The target is 2-epi-5-epi-valiolone epimerase.

Target sequence: MSLPGLVGTDHIGFTVPDLEQAHDFFVRILGCTHVYTLGPYAHDDDWMKEHLNVHPRTVMRELRFYRCGRGANFEVFDYEPADGQAPAPRNSDVGGHHLAFYVQDLDAAVTYLQSEGIEVLGEPTTSRNASEGQRWVYFLSPWGMQFELVSFPNGKAYEADAEVLLWNPNHPAD

Starting binder sequence: MRLTVEFPTSEYELYKKMLMAVALETGGTVAAVHHGDYVVAHIDFPDEERMRAFVERLASLDPEGRELARRLRLQ

Predicted starting complex, target first:
């Protein structure tokens, strides 16, 4: 038996150093829509630690929810922890991560990002083996968070033998 | 306890920091929903005392804080 009633990934939450910088990135560059804001939250008891797993005197100044095309929404936080901010983990550290966007034209998307001064890591690379059919490239947000562009307009090799297909933003109802 | 105010989006952007700062001082939480051209902002409080403190503090800041306090509606 697994988690009862699980439907799917609803959103991805993360903390940014400058909420207005992040807003410009998500709205202007990625074309996301800012749907709503909540905040602040602060408590002088243990509520913040117990419910949010942060230092008890942390202030959550504001979070913003974004709708970004098809897929999980983004919940973007401005936290002020009482014991200071840690640097972002490297991609290879425990907790390191990236978020991937499907784009219809990878080369055009890379050109666009570069025209906006976004740091693209290397060049588009062709996947192999089970992922053959996919091209990909990483890029960094203005604050150094890692993202990815992928495109596989003809699917990936694993699909020929798979009993279950990965969810695909080109077919969001599937 | 909830207070509500609507803004054109550009007006909300001018005053959002004031709303957030006063909410933090008084134990309230802002919930702002964006509707393209306008924003509906709610400010939630655990009790009436904190809600009244919010209104009084907002009204004491400057003429614009006083105007915002006047526009709040009890829900």
């Amino acid at each position: 038996m697994s988690l009862p009633g699980l439907v799917g990934t609803d959103h991805i939450g993360f903390t940014v150093p400058d909420l207005e910088q992040a807003h410009d990135f998500f709205v202007r560059i990625l074309g996301c829509t800012h749907v709503y804001t909540l905040g602040p939250y602060a408590h002088d008891d243990d509520w913040m630690k117990e419910h949010l797993n942060v230092h008890p005197r942390t202030v959550m100044r504001e979070l913003r929810f974004y709708r970004c095309g098809r897929g999980a929404n983004f919940e973007v936080f401005d936290y002020e922890p009482a014991d200071g901010q840690a640097p972002a983990p490297r991609n290879s550290d425990v907790g390191g991560h990236h978020l991937a966007f499907y784009v219809q034209d990878l080369d055009a998307a890379v050109t666009y990002l570069q025209s906006e001064g976004i740091e693209v890591l290397g060049e588009p690379t062709t996947s192999r083996n089970a992922s053959e059919g996919q091209r990909w490239v990483y890029f960094l947000s203005p604050w150094g968070m890692q993202f990815e562009l992928v495109s596989f307009p003809n699917g990936k090799a694993y699909e020929a033998d798979a009993e279950v297909l990965l969810w695909n933003p080109n077919h969001p109802a599937d | 306890m909830r207070l509500t105010v609507e803004f054109p989006t550009s007006e909300y952007e001018l005053y959002k920091k004031m709303l957030m700062a006063v909410a933090l001082e008084t134990g309230g939480t802002v919930a702002a929903v964006h509707h393209g051209d306008y924003v509906v902002a709610h400010i939630d409080f655990p009790d009436e005392e904190r809600m009244r403190a919010f209104v009084e503090r907002l009204a004491s800041l400057d003429p614009e804080g006083r105007e915002l306090a006047r526009r709040l509606r009890l829900q």

All structures and effects described here come from computational predictions of the interface, not from measurements.

The first design makes the binder replacements M20Q+A23I+L24A, and predicted affinity is much lower than for the starting binder, our initial reference. All three original residues sit on the first helix: M20 rests against target G39 and E62, A23 against target P40, and L24 against target P40 and V59. The variant cannot be placed reliably, perhaps because a polar glutamine and a reshaped hydrophobic surface fit this patch poorly.

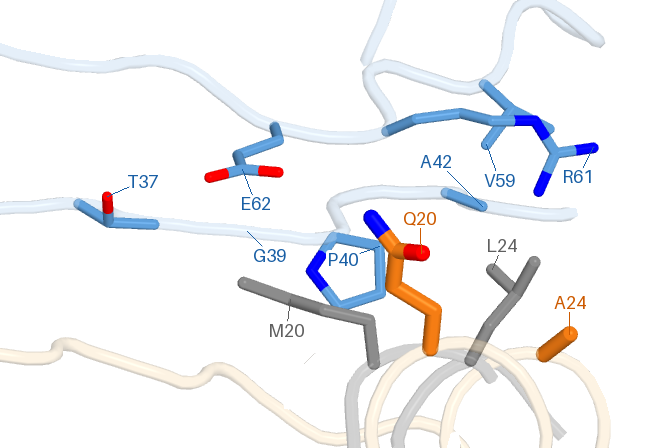
M20Q and L24A overlaid on the reference pose, with old side chains gray, new ones orange, and target residues, including P40, V59 and E62, blue. The close-ups each come from a single predicted structure, whose polar contacts are dashed; some don't hold up in repeat predictions, and the text doesn't count them.

With H34V, the modelled interaction gets weaker. Binder H34, on the second strand, lies against the target's own H34 and V35 and forms a backbone hydrogen bond with that V35. Valine could make the same bond, yet its pose is uncertain, suggesting that the histidine side chain matters.

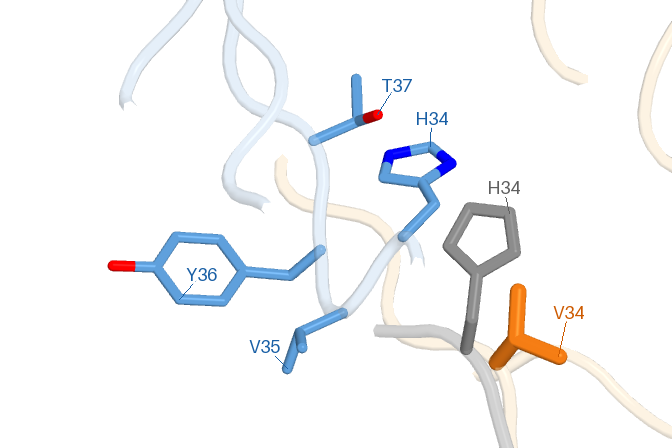
Binder H34V beside target H34, V35, Y36 and T37.

T29N+A32R is predicted to diminish binding sharply. In the reference, binder T29 touches target G39 and Y41 and hydrogen-bonds to the backbone of target P40, while binder A32 pairs backbones with target T37. No dependable pose emerges. A long, charged arginine may disturb the strand pairing, though T29N could also be responsible.

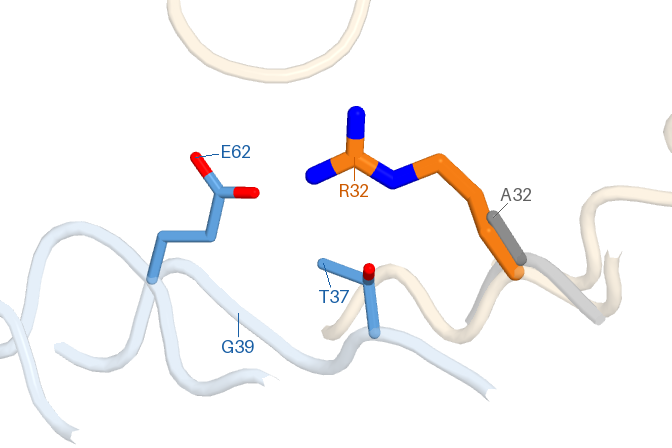
A32R with target T37, G39 and E62.

Predicted affinity is lower for T29M+V30D+H34Y. Alongside the contacts of binder T29 and H34, this puts at risk the backbone hydrogen bond from binder V30 to target G39. The new contacts are unresolved, but aspartate's poor fit to strands is one possible cause.

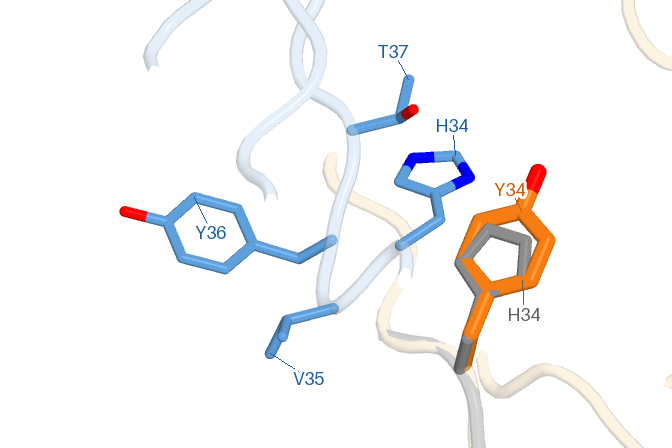
Binder H34Y next to target H34 through T37.

V30N+H34T makes the modelled interaction much weaker. These binder positions hold the two ends of the strand pairing, at target G39 and V35. Changing both leaves the binder without a clear placement, and their effects cannot be separated.

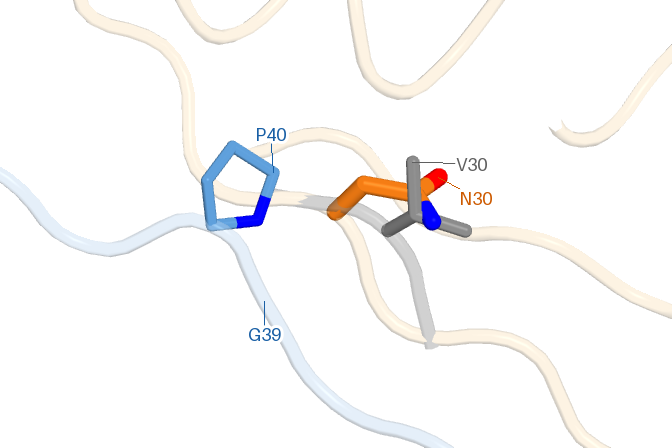
V30N near target G39 and P40.

The design Y12N+M20S+H34M has lower predicted affinity. Binder Y12, on the first helix, has no consistent partner, whereas M20 and H34 both lean on the target. Serine probably cannot fill methionine's space, although the pose is too uncertain to confirm this.

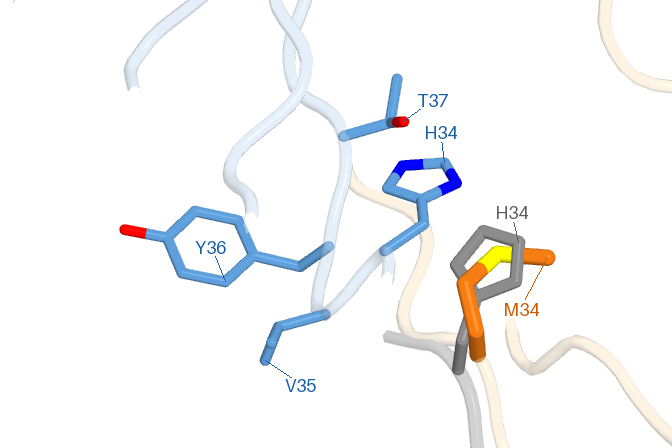
Binder H34M alongside target H34 through T37.

For L24G+V30I, predicted affinity is far lower, and no trustworthy pose is found. Isoleucine is a modest change on the binder strand, but glycine removes the side chain that covers target P40 and V59 and may also loosen the helix.

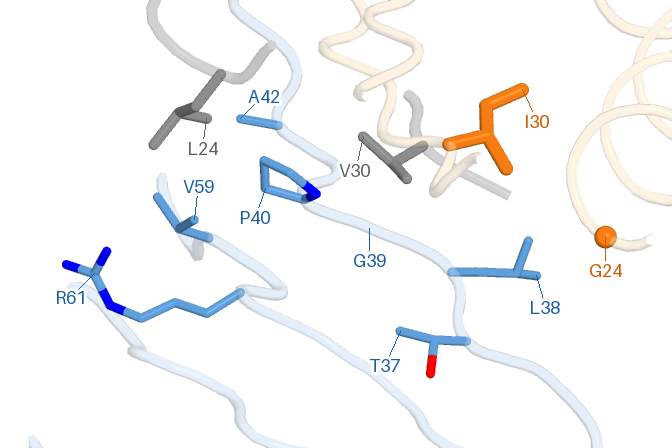
V30I and L24G with target residues including G39, P40 and V59.

V30Q alone is predicted to diminish binding greatly, leaving the binder's placement unclear. Binder V30 bonds to target G39 through its backbone, so the cost may be indirect: valine's branched, nonpolar side chain could help hold the strand in shape.

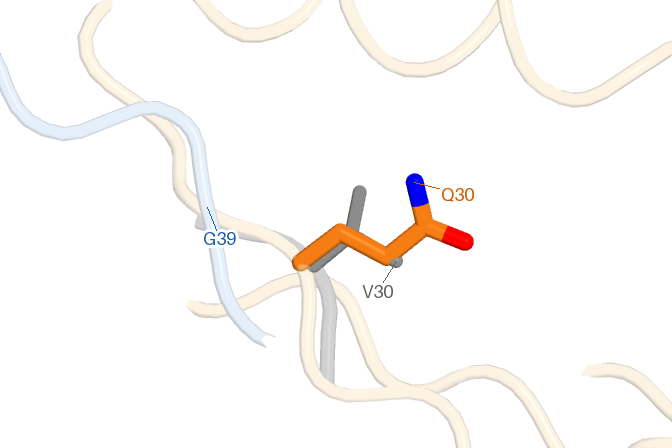
V30Q beside target G39.

With T29I+A32I, the modelled interaction is weaker. Binder I32 keeps the backbone bond to target T37, and binder K16 gains a salt bridge to target E62. Binder I29 meets target L38 and Y41 but gives up threonine's contact with target G39 and hydrogen bond to P40. That trade may be unfavorable, though neither replacement is tested alone.

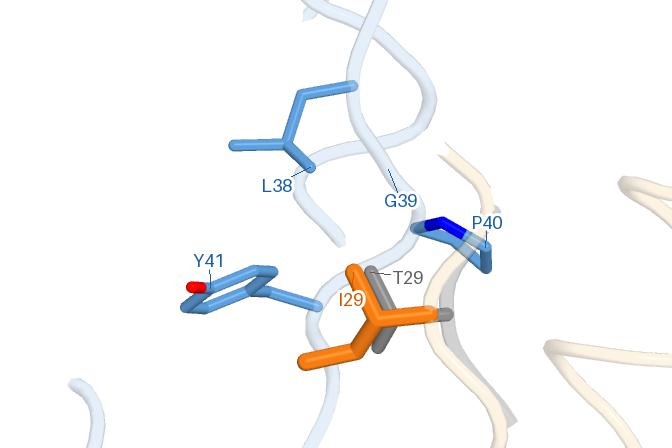
T29I among target L38, G39, P40 and Y41.

Y12F+V33I is predicted to boost binding. Without tyrosine's hydroxyl, binder F12 settles against target H34, and binder I33 reaches target Y36, which valine only grazed. On the helix, E13 gains a salt bridge to target R64, and K16 switches its salt bridge from target E20 to E62. Closer nonpolar packing against the two target rings plausibly helps. Both replacements carry forward in the new reference.

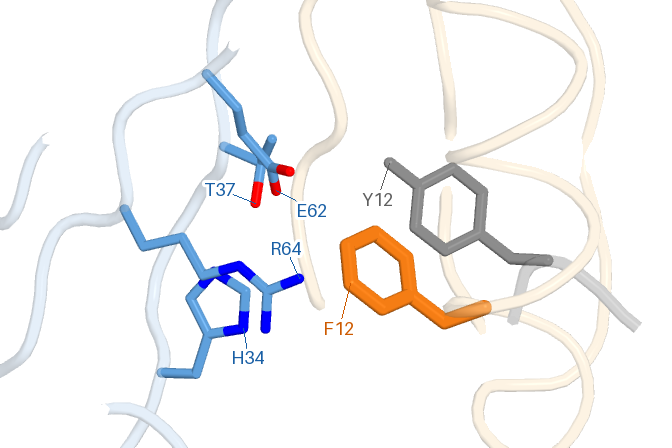
Y12F with target H34, T37, E62 and R64.

A31I+H34E lowers predicted affinity. Binder I31 gains a hold on target L38, which alanine hardly reached, but E34 loses histidine's packing and its backbone bond to target V35. The newly acquired contacts of binder F12, E13 and I33 also disappear, suggesting that this end of the interface loosens.

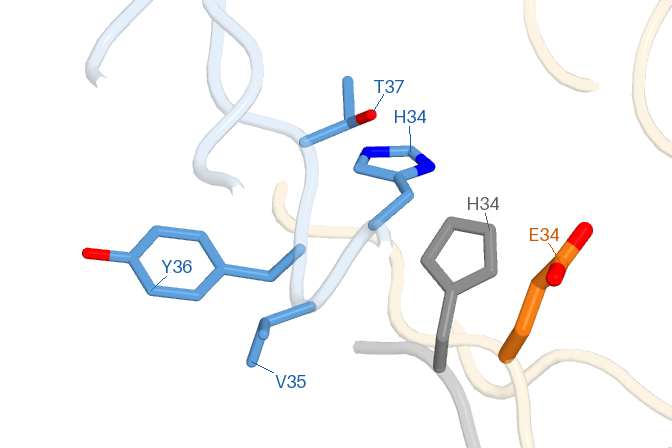
Binder H34E near target H34 through T37.

The modelled interaction gets far weaker with E13Q+M20I+V30L, and there is no reliable pose to inspect. Glutamine removes a negative charge near target E20, but cannot form E13's salt bridge to target R64. The other replacements stay hydrophobic while changing shape around target G39, so any of the three could contribute.

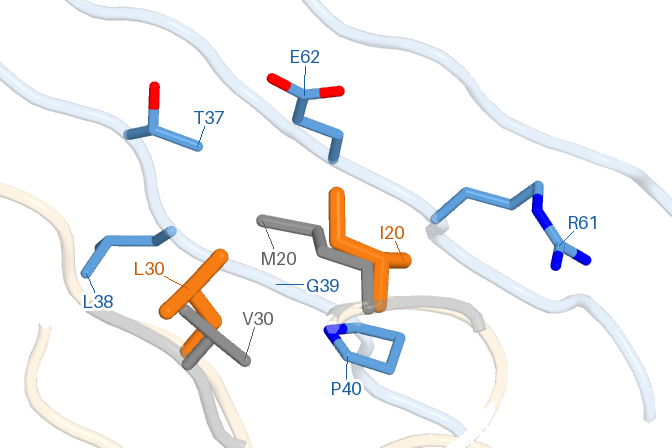
M20I and V30L with target residues including G39, P40 and E62.

Predicted affinity is much lower with K16T+L24Y. Binder T16 loses lysine's packing and salt bridge with target E62 and only brushes target T37. Binder Y24 keeps leucine's partners and adds target R61, but binder A23 loses target P40 and binder E13 loses target R64. The bulky ring may shift the helix, and a new salt bridge from binder K17 to target E20 does not appear to compensate.

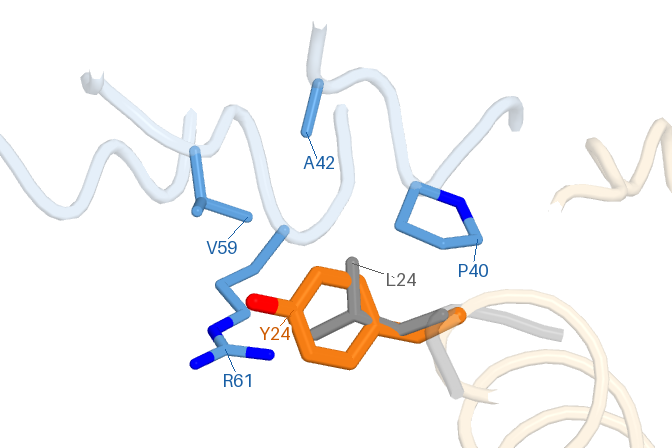
L24Y beside target P40, A42, V59 and R61.

A32F is predicted to diminish binding. The ring adds packing against target T37 while the backbone bond persists, and binder K16 and H34 gain contacts too. However, binder F12 leaves target H34, and the bridge from binder E13 to target R64 breaks. Phenylalanine may be too large to fit without displacing the helix.

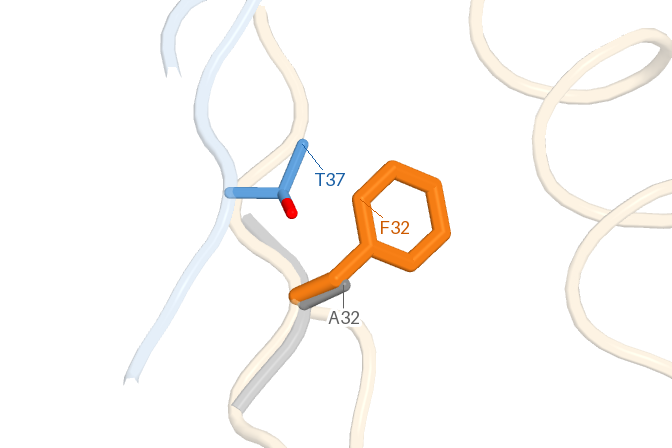
A32F next to target T37.

With G28F, the modelled interaction gets much stronger, and this design becomes the reference. In this binder loop, glycine and phenylalanine alike only skim target P40, so local contacts do not explain the gain. Farther away, binder H34 adds packing against target Y36 and a hydrogen bond to target T37, but it does so in the unfavorable A32F design too.

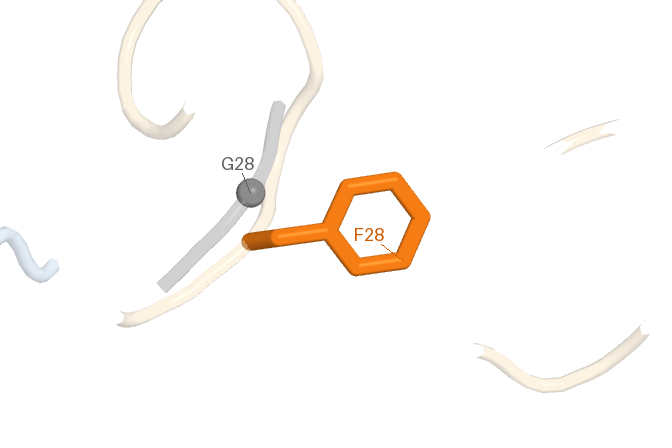
G28F, with no target residue near enough to be drawn.

V30F+A31W+I33N gives lower predicted affinity. Binder F30 retains its backbone bond and now covers target G39 and P40, while W31 reaches target L38. Meanwhile, binder N33 largely loses target Y36, and binder M20 trades target G39 for R61. The added aromatic surface may crowd the helix, or fail to offset the loss of isoleucine.

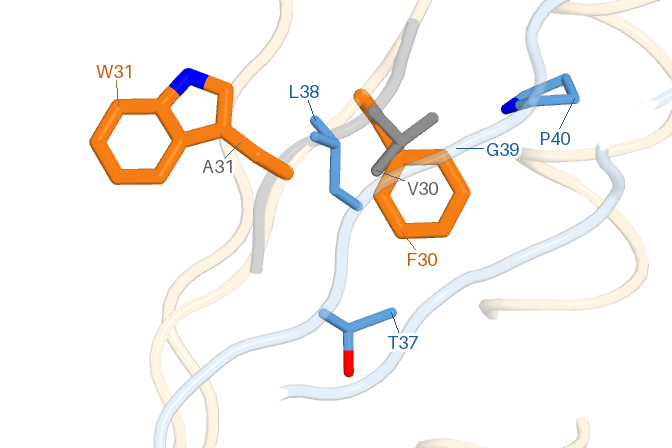
V30F and A31W along target T37, L38, G39 and P40.

Predicted affinity is higher for K16V+F28G+A32I, which becomes the reference. Binder V16 still touches target E62, giving up the salt bridge but removing a positive charge near target R64. Binder I32 adds side-chain packing to its backbone bond with target T37. Binder F12 gains target R64 and M20 trades target P40 for L38, although T29 loses its contacts with target G39 and P40. Position 28 returns to glycine, still at the edge of the interface. Since phenylalanine helped there earlier, the gain probably comes from K16V, A32I or both.

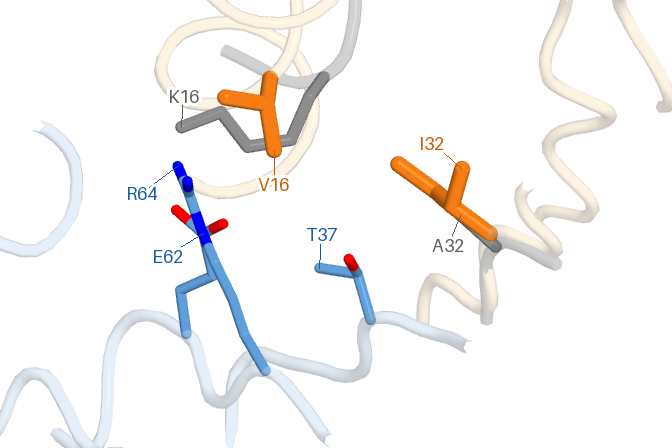
K16V and A32I with target T37, E62 and R64.

M20G is predicted to diminish binding severely. Methionine spans target L38, G39 and E62, whereas glycine makes only a glancing contact with target P40, and binder I32 also loses its packing on target T37. The long side chain appears to fill the space where the binder's helix and strand meet the target.

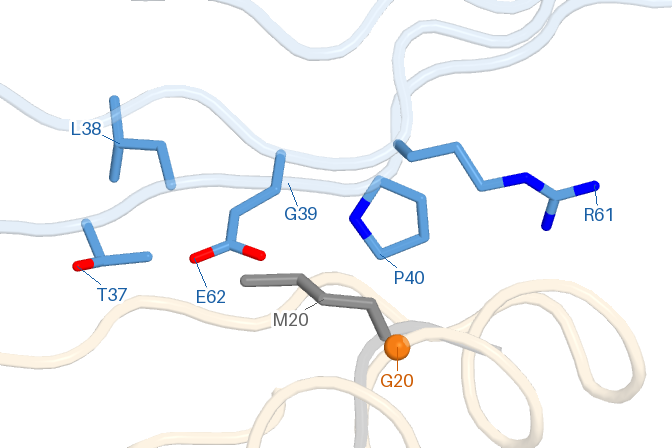
M20G facing target residues including L38, G39, P40 and E62.

The best design overall is therefore the one produced by K16V+F28G+A32I. It differs from the start by Y12F+K16V+A32I+V33I, with much higher predicted affinity and a confidently modelled interface.

Final binder sequence: MRLTVEFPTSEFELYVKMLMAVALETGGTVAIIHHGDYVVAHIDFPDEERMRAFVERLASLDPEGRELARRLRLQ

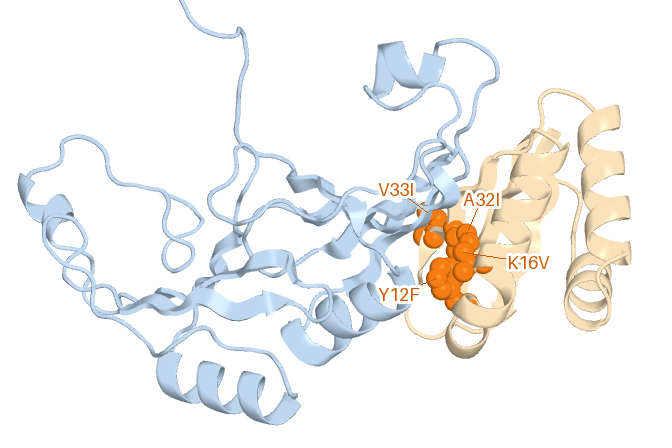
The final complex, with the target pale blue, the binder pale orange, and side chains that differ from the start as orange spheres.

The predictions favor a binder strand that pairs its backbone with target G39, T37 and V35 through positions 30, 32 and 34. Valine is preferred at 30 and histidine at 34, while isoleucines at 32 and 33, each introduced with other replacements, pack against target T37 and Y36.

On the binder helix, they favor a long, nonpolar M20 over target L38, G39 and E62, with small A23 and aliphatic L24 around target P40. The best design also sets aromatic F12 against target H34, T37 and R64, acidic E13 opposite R64, and uncharged V16 beside target E62. The clearest things to avoid are glycine at binder position 20, glutamine at 30, phenylalanine at 32 and valine at 34, along with added bulk that wins new contacts at the expense of existing ones.